Student: How does a small protein grip a sheet whose greasy side chains lie among polar and charged ones? The target is an AsnC/Lrp ligand binding domain-containing transcription regulator from Actinomycetota.

Target sequence: MINAIVLIDAEADLIPEAAQAVADVDGVSEVYSCAGDVDLIAIVKVRDHASIAEVITKHINRVRGVRSTTTHIAFQSYSSADVDAGFSIGE

Starting 64-residue minibinder: GPGDAKISESYLEDMSDGELESFIAIFQEIAEKSKRPGMILAASALRDNAAGILARLRARRAAQ

Backbone model:
Amino acid sequence: MINAIVLIDAEADLIPEAAQAVADVDGVSEVYSCAGDVDLIAIVKVRDHASIAEVITKHINRVRGVRSTTTHIAFQSYSSADVDAGFSIGE
Amino acid sequence: GPGDAKISESYLEDMSDGELESFIAIFQEIAEKSKRPGMILAASALRDNAAGILARLRARRAAQ
Repeated sequence: MINAIVLIDAEADLIPEAAQAVADVDGVSEVYSCAGDVDLIAIVKVRDHASIAEVITKHINRVRGVRSTTTHIAFQSYSSADVDAGFSIGE
Repeated sequence: GPGDAKISESYLEDMSDGELESFIAIFQEIAEKSKRPGMILAASALRDNAAGILARLRARRAAQ
């Protein structure tokens, strides 16, 4: 599974409707309304990178009131904690 | 209330520690770079919430 965070710029008058419509998109796990602003944060969990692009371009972007999106894909870290414990750069 | 962003612990328990660390880093970057106060507050809350969940999960694993 691939996890992504999608930042959504939406029209203020349509935020409740857009938030619900985004939450109803298959692959969207959670949606947060940013109080005091017009932006939403959606958590997306899908099988692969092609599915992320489909969710964004064919579904989220077509929700009434959504103006634009920015997507951040989470990636797995596999060794950083062990290496960083012994590493120092002078200053 | 509205703007009290919380990530479900059950959702995050299926993620690896590396994926959780990536989420924390992404929320941190959003909070640092956003020009919108509501986005800064929400991303900061989500960062802190995810960090707390990761710390609790690590503590449970260490105690087993």

Tutor: It has to cover nonpolar surface while leaving polar groups with partners or access to water. Every complex here is a model, and every outcome is computed rather than measured. Each trial alters the best design so far, the incumbent, and is compared with it.

Student: What does E19D/R36S do?

Tutor: It ranks lower. In the starting binder, E19 on helix 2 hydrogen-bonds to target N3, and loop residue R36 forms salt bridges with target D9 and D39. The shorter replacements may not reach those partners, but the variant has no reliable placement that would show this.

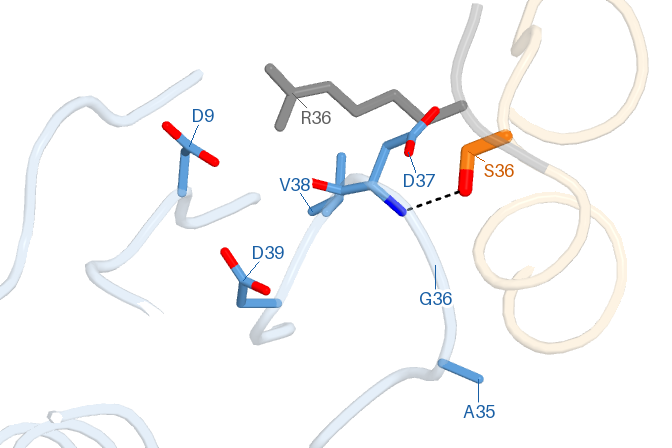
R36S near target D9, D37 and D39, with the old side chain gray, the new one orange and target residues blue. The close-ups each come from a single predicted structure, whose polar contacts are dashed; the description keeps to bonds found in a majority of the models.

Student: And S22F/I26V, both on helix 2?

Tutor: That is a poorer predicted binder, with an uncertain pose. S22 lies against target A74 and hydrogen-bonds to the F75 backbone, while I26 covers target I5, H72 and A74. Phenylalanine removes a hydroxyl and valine shortens a nonpolar side chain; either could be responsible.

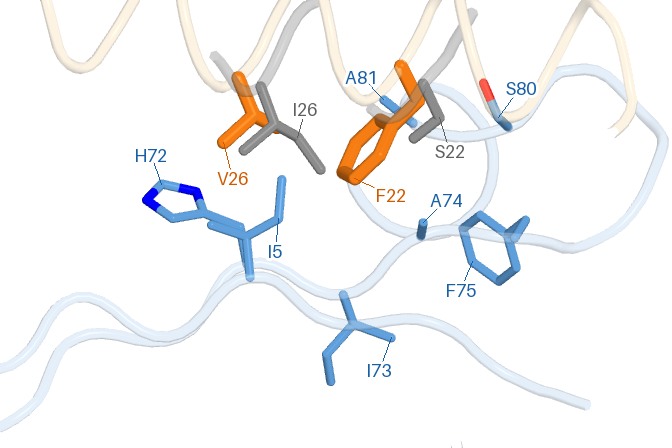
S22F/I26V beside target I5, H72, A74 and F75.

Student: What about D14E/A42V, in a loop and helix 3?

Tutor: It ranks higher and becomes the incumbent. D14 only grazes target K45, whereas the longer E14 forms a salt bridge with it. A42 meets target C34, and valine adds Y32 and I41. Binder I7 also gains a backbone hydrogen bond to target Y32 and contact with I43. Charge pairing and fuller packing may both contribute.

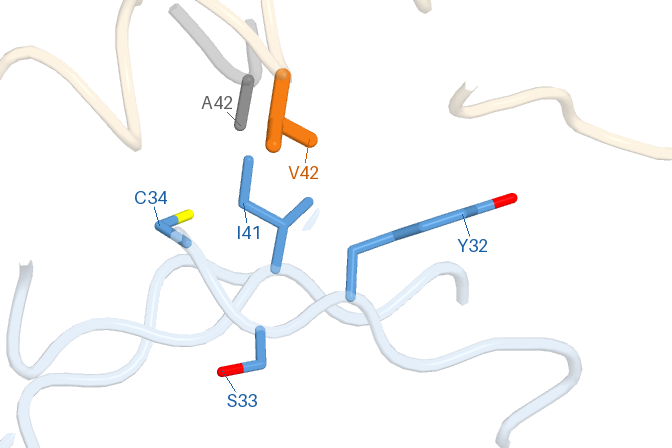
A42V with target Y32, C34 and I41.

Student: How does I26L fare?

Tutor: It ranks far lower. I26 rests on target I5 and H72, and with leucine the binder cannot be placed with confidence. The two side chains are the same size, so the position of the branch probably matters here.

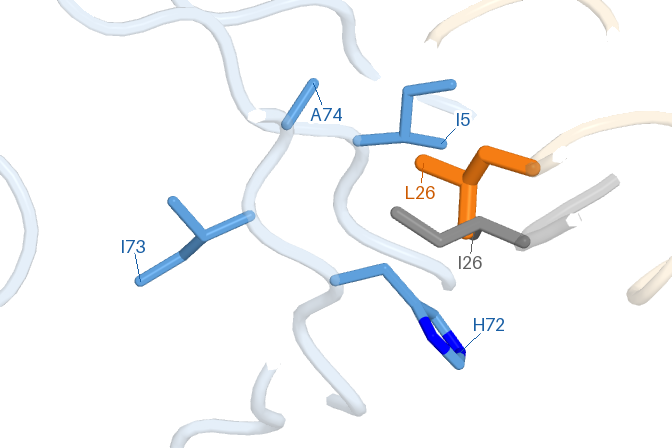
I26L beside target I5, H72 and A74.

Student: What comes of F27L/R36H/V42I?

Tutor: A much poorer predicted binder, without a dependable pose. In the incumbent, F27 touches target I5 and I43, R36 pairs with target D9 and D39, and V42 meets target Y32, C34 and I41. An aromatic ring and a reliable positive charge disappear as branched bulk is added, so no single swap can be blamed.

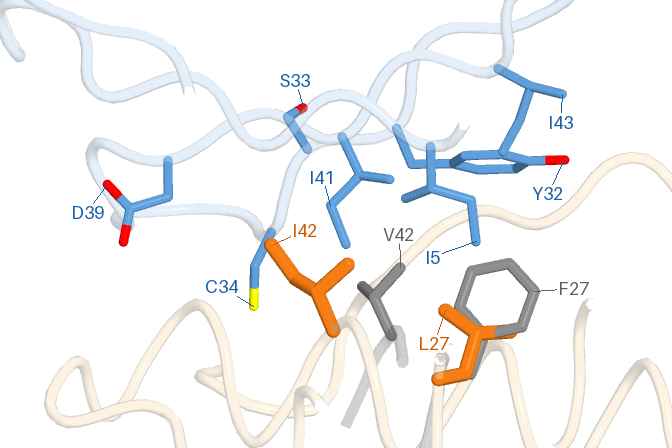
V42I and F27L among target I5, Y32, C34, I41 and I43.

Student: And Y11R, on helix 1?

Tutor: It ranks much lower. Y11 hydrogen-bonds to target N3 and lies across S29, I43 and K45. Arginine's contacts are unresolved, but a positive charge plausibly sits badly beside that isoleucine and lysine.

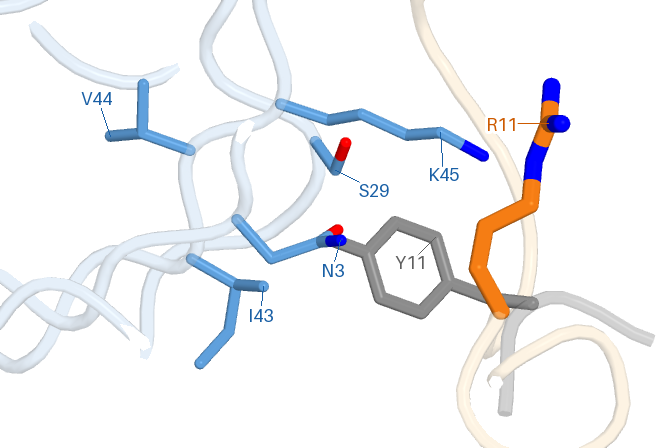
Y11R laid onto the earlier design's pose, near target N3, S29, I43 and K45.

Student: What happens with the loop swap K6Y?

Tutor: It is a poorer predicted binder. Lysine and tyrosine both make a backbone hydrogen bond to target Y32, so the contacts do not explain the drop.

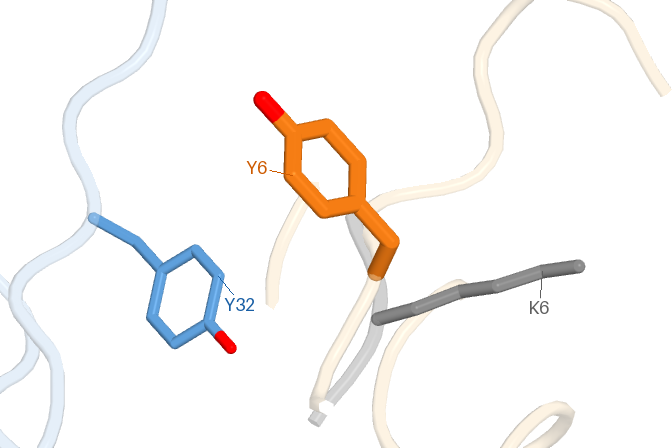
K6Y next to target Y32.

Student: How about I30H, on helix 2?

Tutor: That ranks far lower, and no trustworthy pose emerges. I30 makes a hydrophobic contact with target L7. Histidine's flat, polar ring is probably a poor partner for that aliphatic surface.

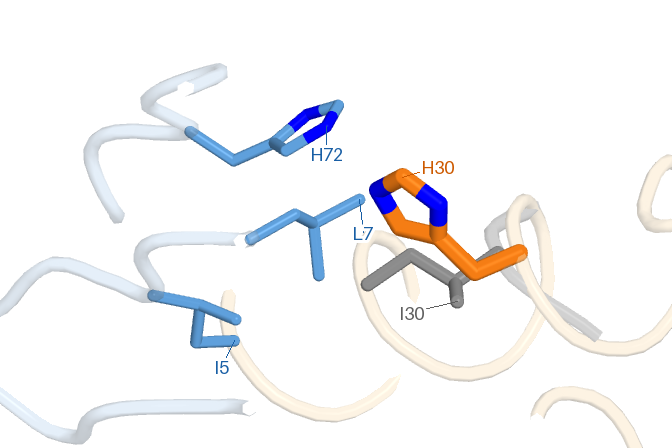
I30H overlaid on the earlier design's pose, with target I5, L7 and H72.

Student: What does K6Y/E14K/M15S give?

Tutor: A far poorer predicted binder, with no clear placement. Beforehand, the K6 backbone bonds to target Y32, E14 pairs with target K45, and M15 leans on target N3. Reversing the charge could repel K45, and serine offers less packing surface. K6Y is already unfavorable alone, so the causes may overlap.

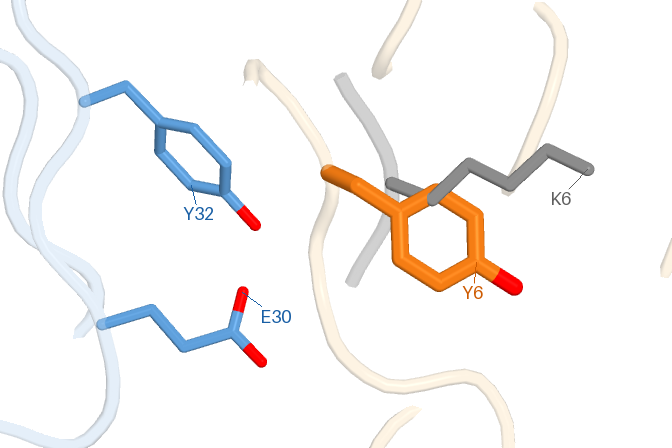
K6Y superimposed on the earlier design's pose, beside target E30 and Y32.

Student: And M39L, on helix 3?

Tutor: It is a better predicted binder and is carried forward. Like methionine, leucine contacts target L7, C34, D39 and I41 and makes a backbone hydrogen bond to D37. Meanwhile binder R36 loses its salt bridge to target D9. The contacts offer no clear reason for the gain, though the less flexible leucine may cost less to hold in place.

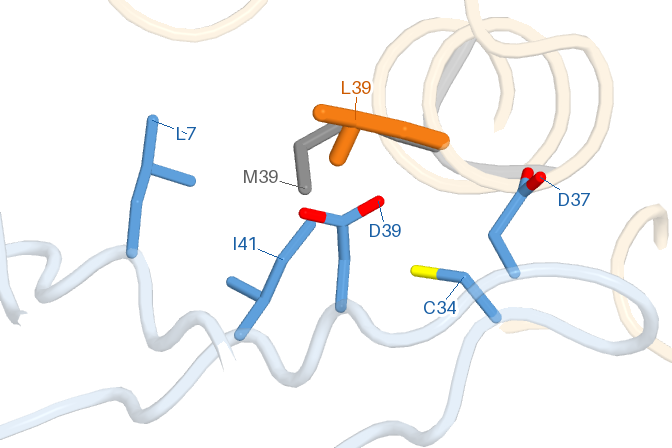
M39L among target L7, C34, D37, D39 and I41.

Student: Where does S22N/R36N land?

Tutor: It ranks far lower, and its pose is unsettled. S22 hydrogen-bonds to the backbone of target F75, and R36 still pairs with target D39. Asparagine can form hydrogen bonds, but it may be too bulky at the first site, and it lacks the charge for a salt bridge at the second.

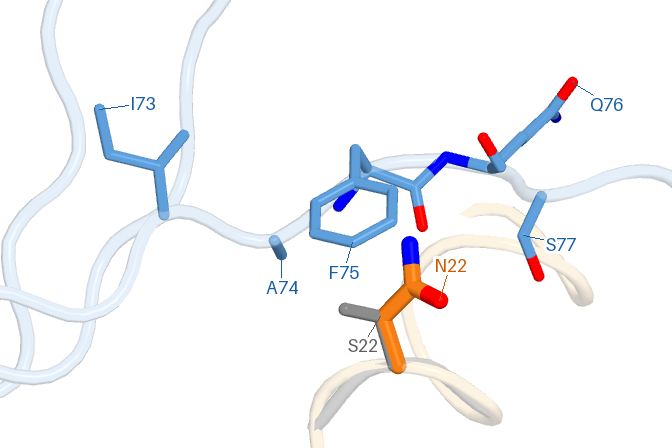
S22N laid onto the earlier design's pose, near target A74, F75 and Q76.

Student: What about P37H, at the start of helix 3?

Tutor: It is a much poorer predicted binder and cannot be positioned reliably. Binder P37 only brushes target D37, so contacts explain little. Proline may help shape the turn into the helix, where the binder's G38 and L39 backbones bond to that aspartate.

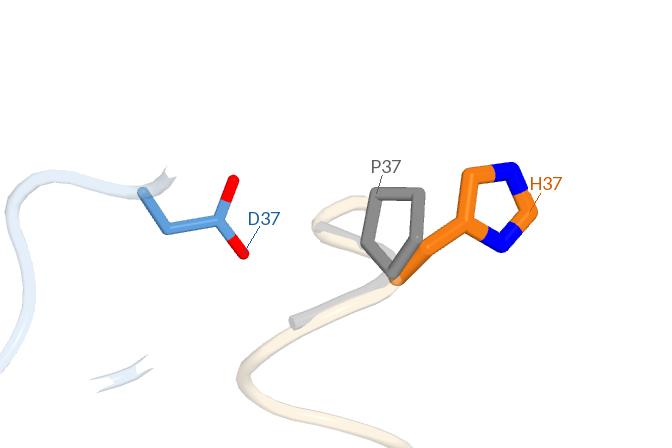
Binder swap P37H beside target D37.

Student: How does F23M do, on helix 2?

Tutor: It ranks much lower. F23 spans target N3, I5, I43 and A74, while methionine keeps only I5. Binder I7 also loses its packing and backbone bond with target Y32. New contacts from E19 to target Q76 and from R36 to target D9 do not compensate. The broad ring seems to support the wider interface.

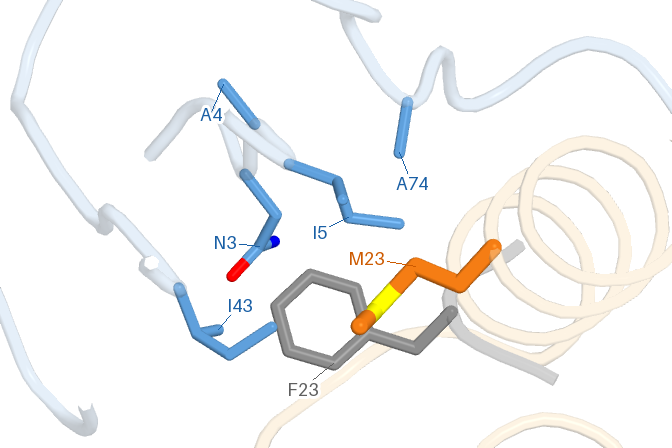
F23M with target N3, I5, I43 and A74.

Student: And P2W/S22F?

Tutor: That is a far poorer predicted binder, with no convincing pose. Loop residue P2 scarcely reaches target A35, whereas S22 fits against target A74 and bonds to the F75 backbone. Both trials containing S22F rank lower, which suggests crowding or a missed hydrogen bond, but neither isolates it.

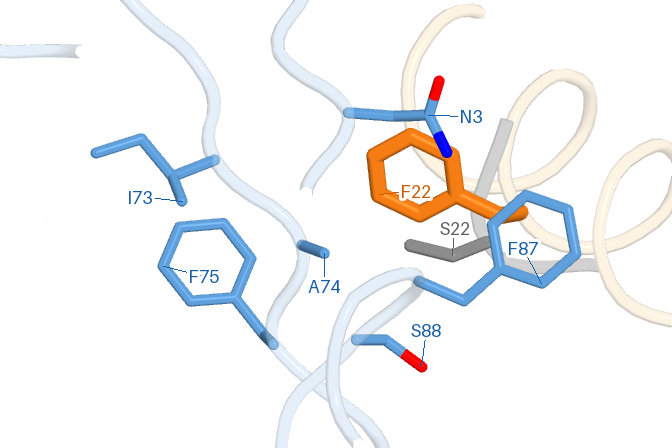
S22F near target N3, I73, A74 and F75.

Student: What is the outcome of Y11L/V42L/A50T?

Tutor: It ranks higher, and all three swaps enter the incumbent. L11 gives up tyrosine's hydrogen bond to target N3, keeps S29, I43 and K45, and adds E30. V42 at this stage touches target C34 and I41; leucine reaches Y32 too. Position 50 on helix 3 has no lasting target contact before or after.

Elsewhere, binder S8 gains a hydrogen bond to target E30, S22 settles against target F75, and R36 regains its bridge to target D9. Target Y32 loses its contact with binder A5 and its backbone bonds with K6 and I7. The leucines may fit the sheet better, but the credit belongs to the combination.

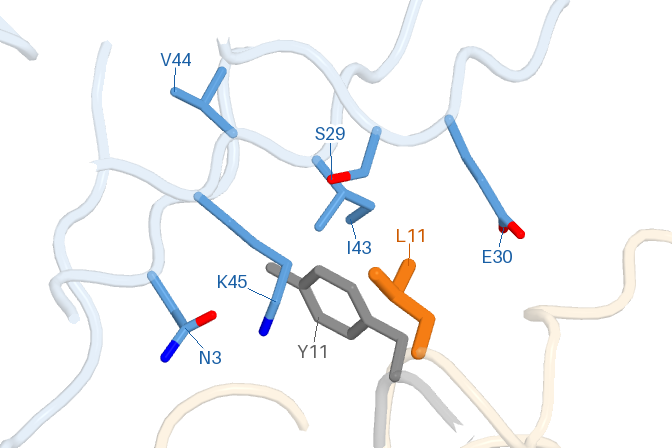
Y11L among target N3, S29, E30, I43 and K45.

Student: What does K6I/M15S/F27L do?

Tutor: It ranks far lower, leaving the pose in doubt. K6 now only skims target E30 and Y32, while M15 contacts target N3 and F27 covers target I5. Shrinking the latter two may leave gaps, although neither swap is tested alone.

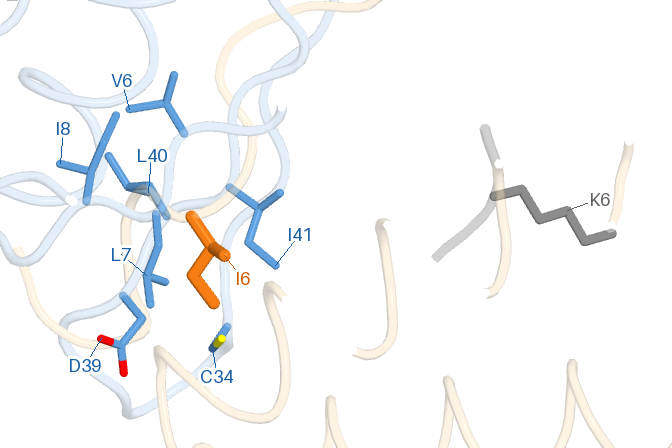
K6I overlaid on the earlier design's pose, with target L7, C34, D39 and I41.

Student: And L11K/E19T/F23H?

Tutor: It is a much poorer predicted binder, whose contacts cannot be trusted. L11K puts a positive charge where leucine meets target I43 and K45. E19T shortens a hydrogen-bond partner of target N3, and F23H makes the ring over target I5 and I43 smaller and polar. Any of these could hurt.

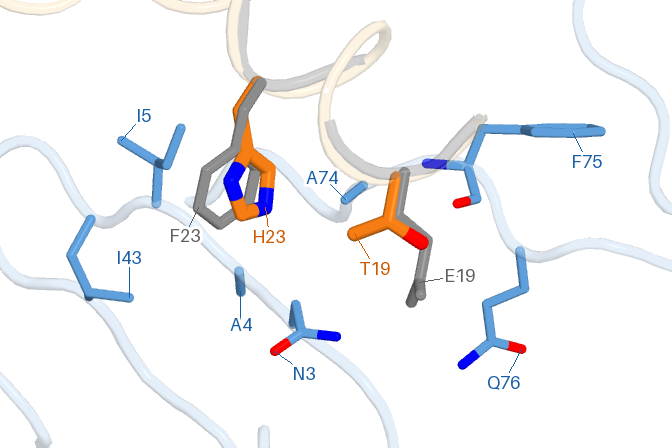
F23H and E19T laid onto the earlier design's pose, near target N3, I5, I43 and A74.

Student: Which design is best overall?

Tutor: The one carrying Y11L/D14E/M39L/A42L/A50T relative to the start. It is a far better predicted binder than the starting design, with a confidently modelled interface.

Its sequence: GPGDAKISESLLEEMSDGELESFIAIFQEIAEKSKRPGLILLASALRDNTAGILARLRARRAAQ

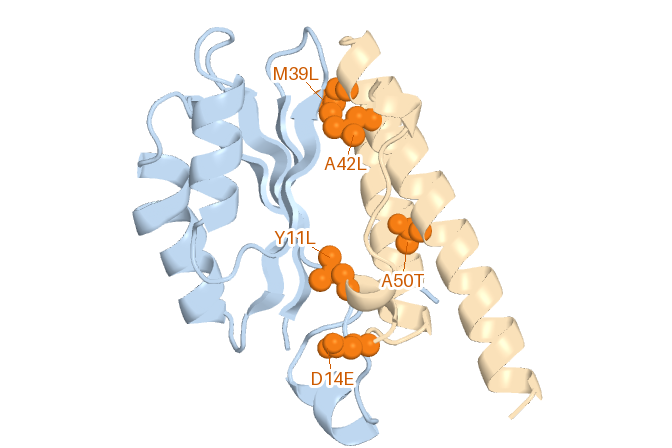
The whole final complex, with the target pale blue, the binder pale orange and side chains that differ from the start as orange spheres.

Student: So what does this target want from a binder?

Tutor: The predictions favor a closely fitted hydrophobic face. On helix 2, that means aromatic F23 over target I5, I43 and A74, F27 and β-branched I26 against target I5, and nonpolar I30, although its contact with target L7 is not among the final ones. On helix 3, L39 and L42 cover target C34 and I41, while L46 meets target Y32 and I41. On helix 1, uncharged L11 lies against target I43 and K45.

Around that face, they favor polar partners: S8 for target E30, E19 for target N3, a small S22 for the target's F75 backbone, R36 for target D9 and D39, and the backbone of helix 3 for target D37. E14 is retained, but its salt bridge is not part of the final interface.

They disfavor arginine at binder position 11, methionine at 23, leucine at 26, histidine at 30 or 37 and, less strongly, tyrosine at 6. Enlarging S22, shrinking M15 or F27, and neutralizing R36 also look risky, though that evidence comes only from combined swaps.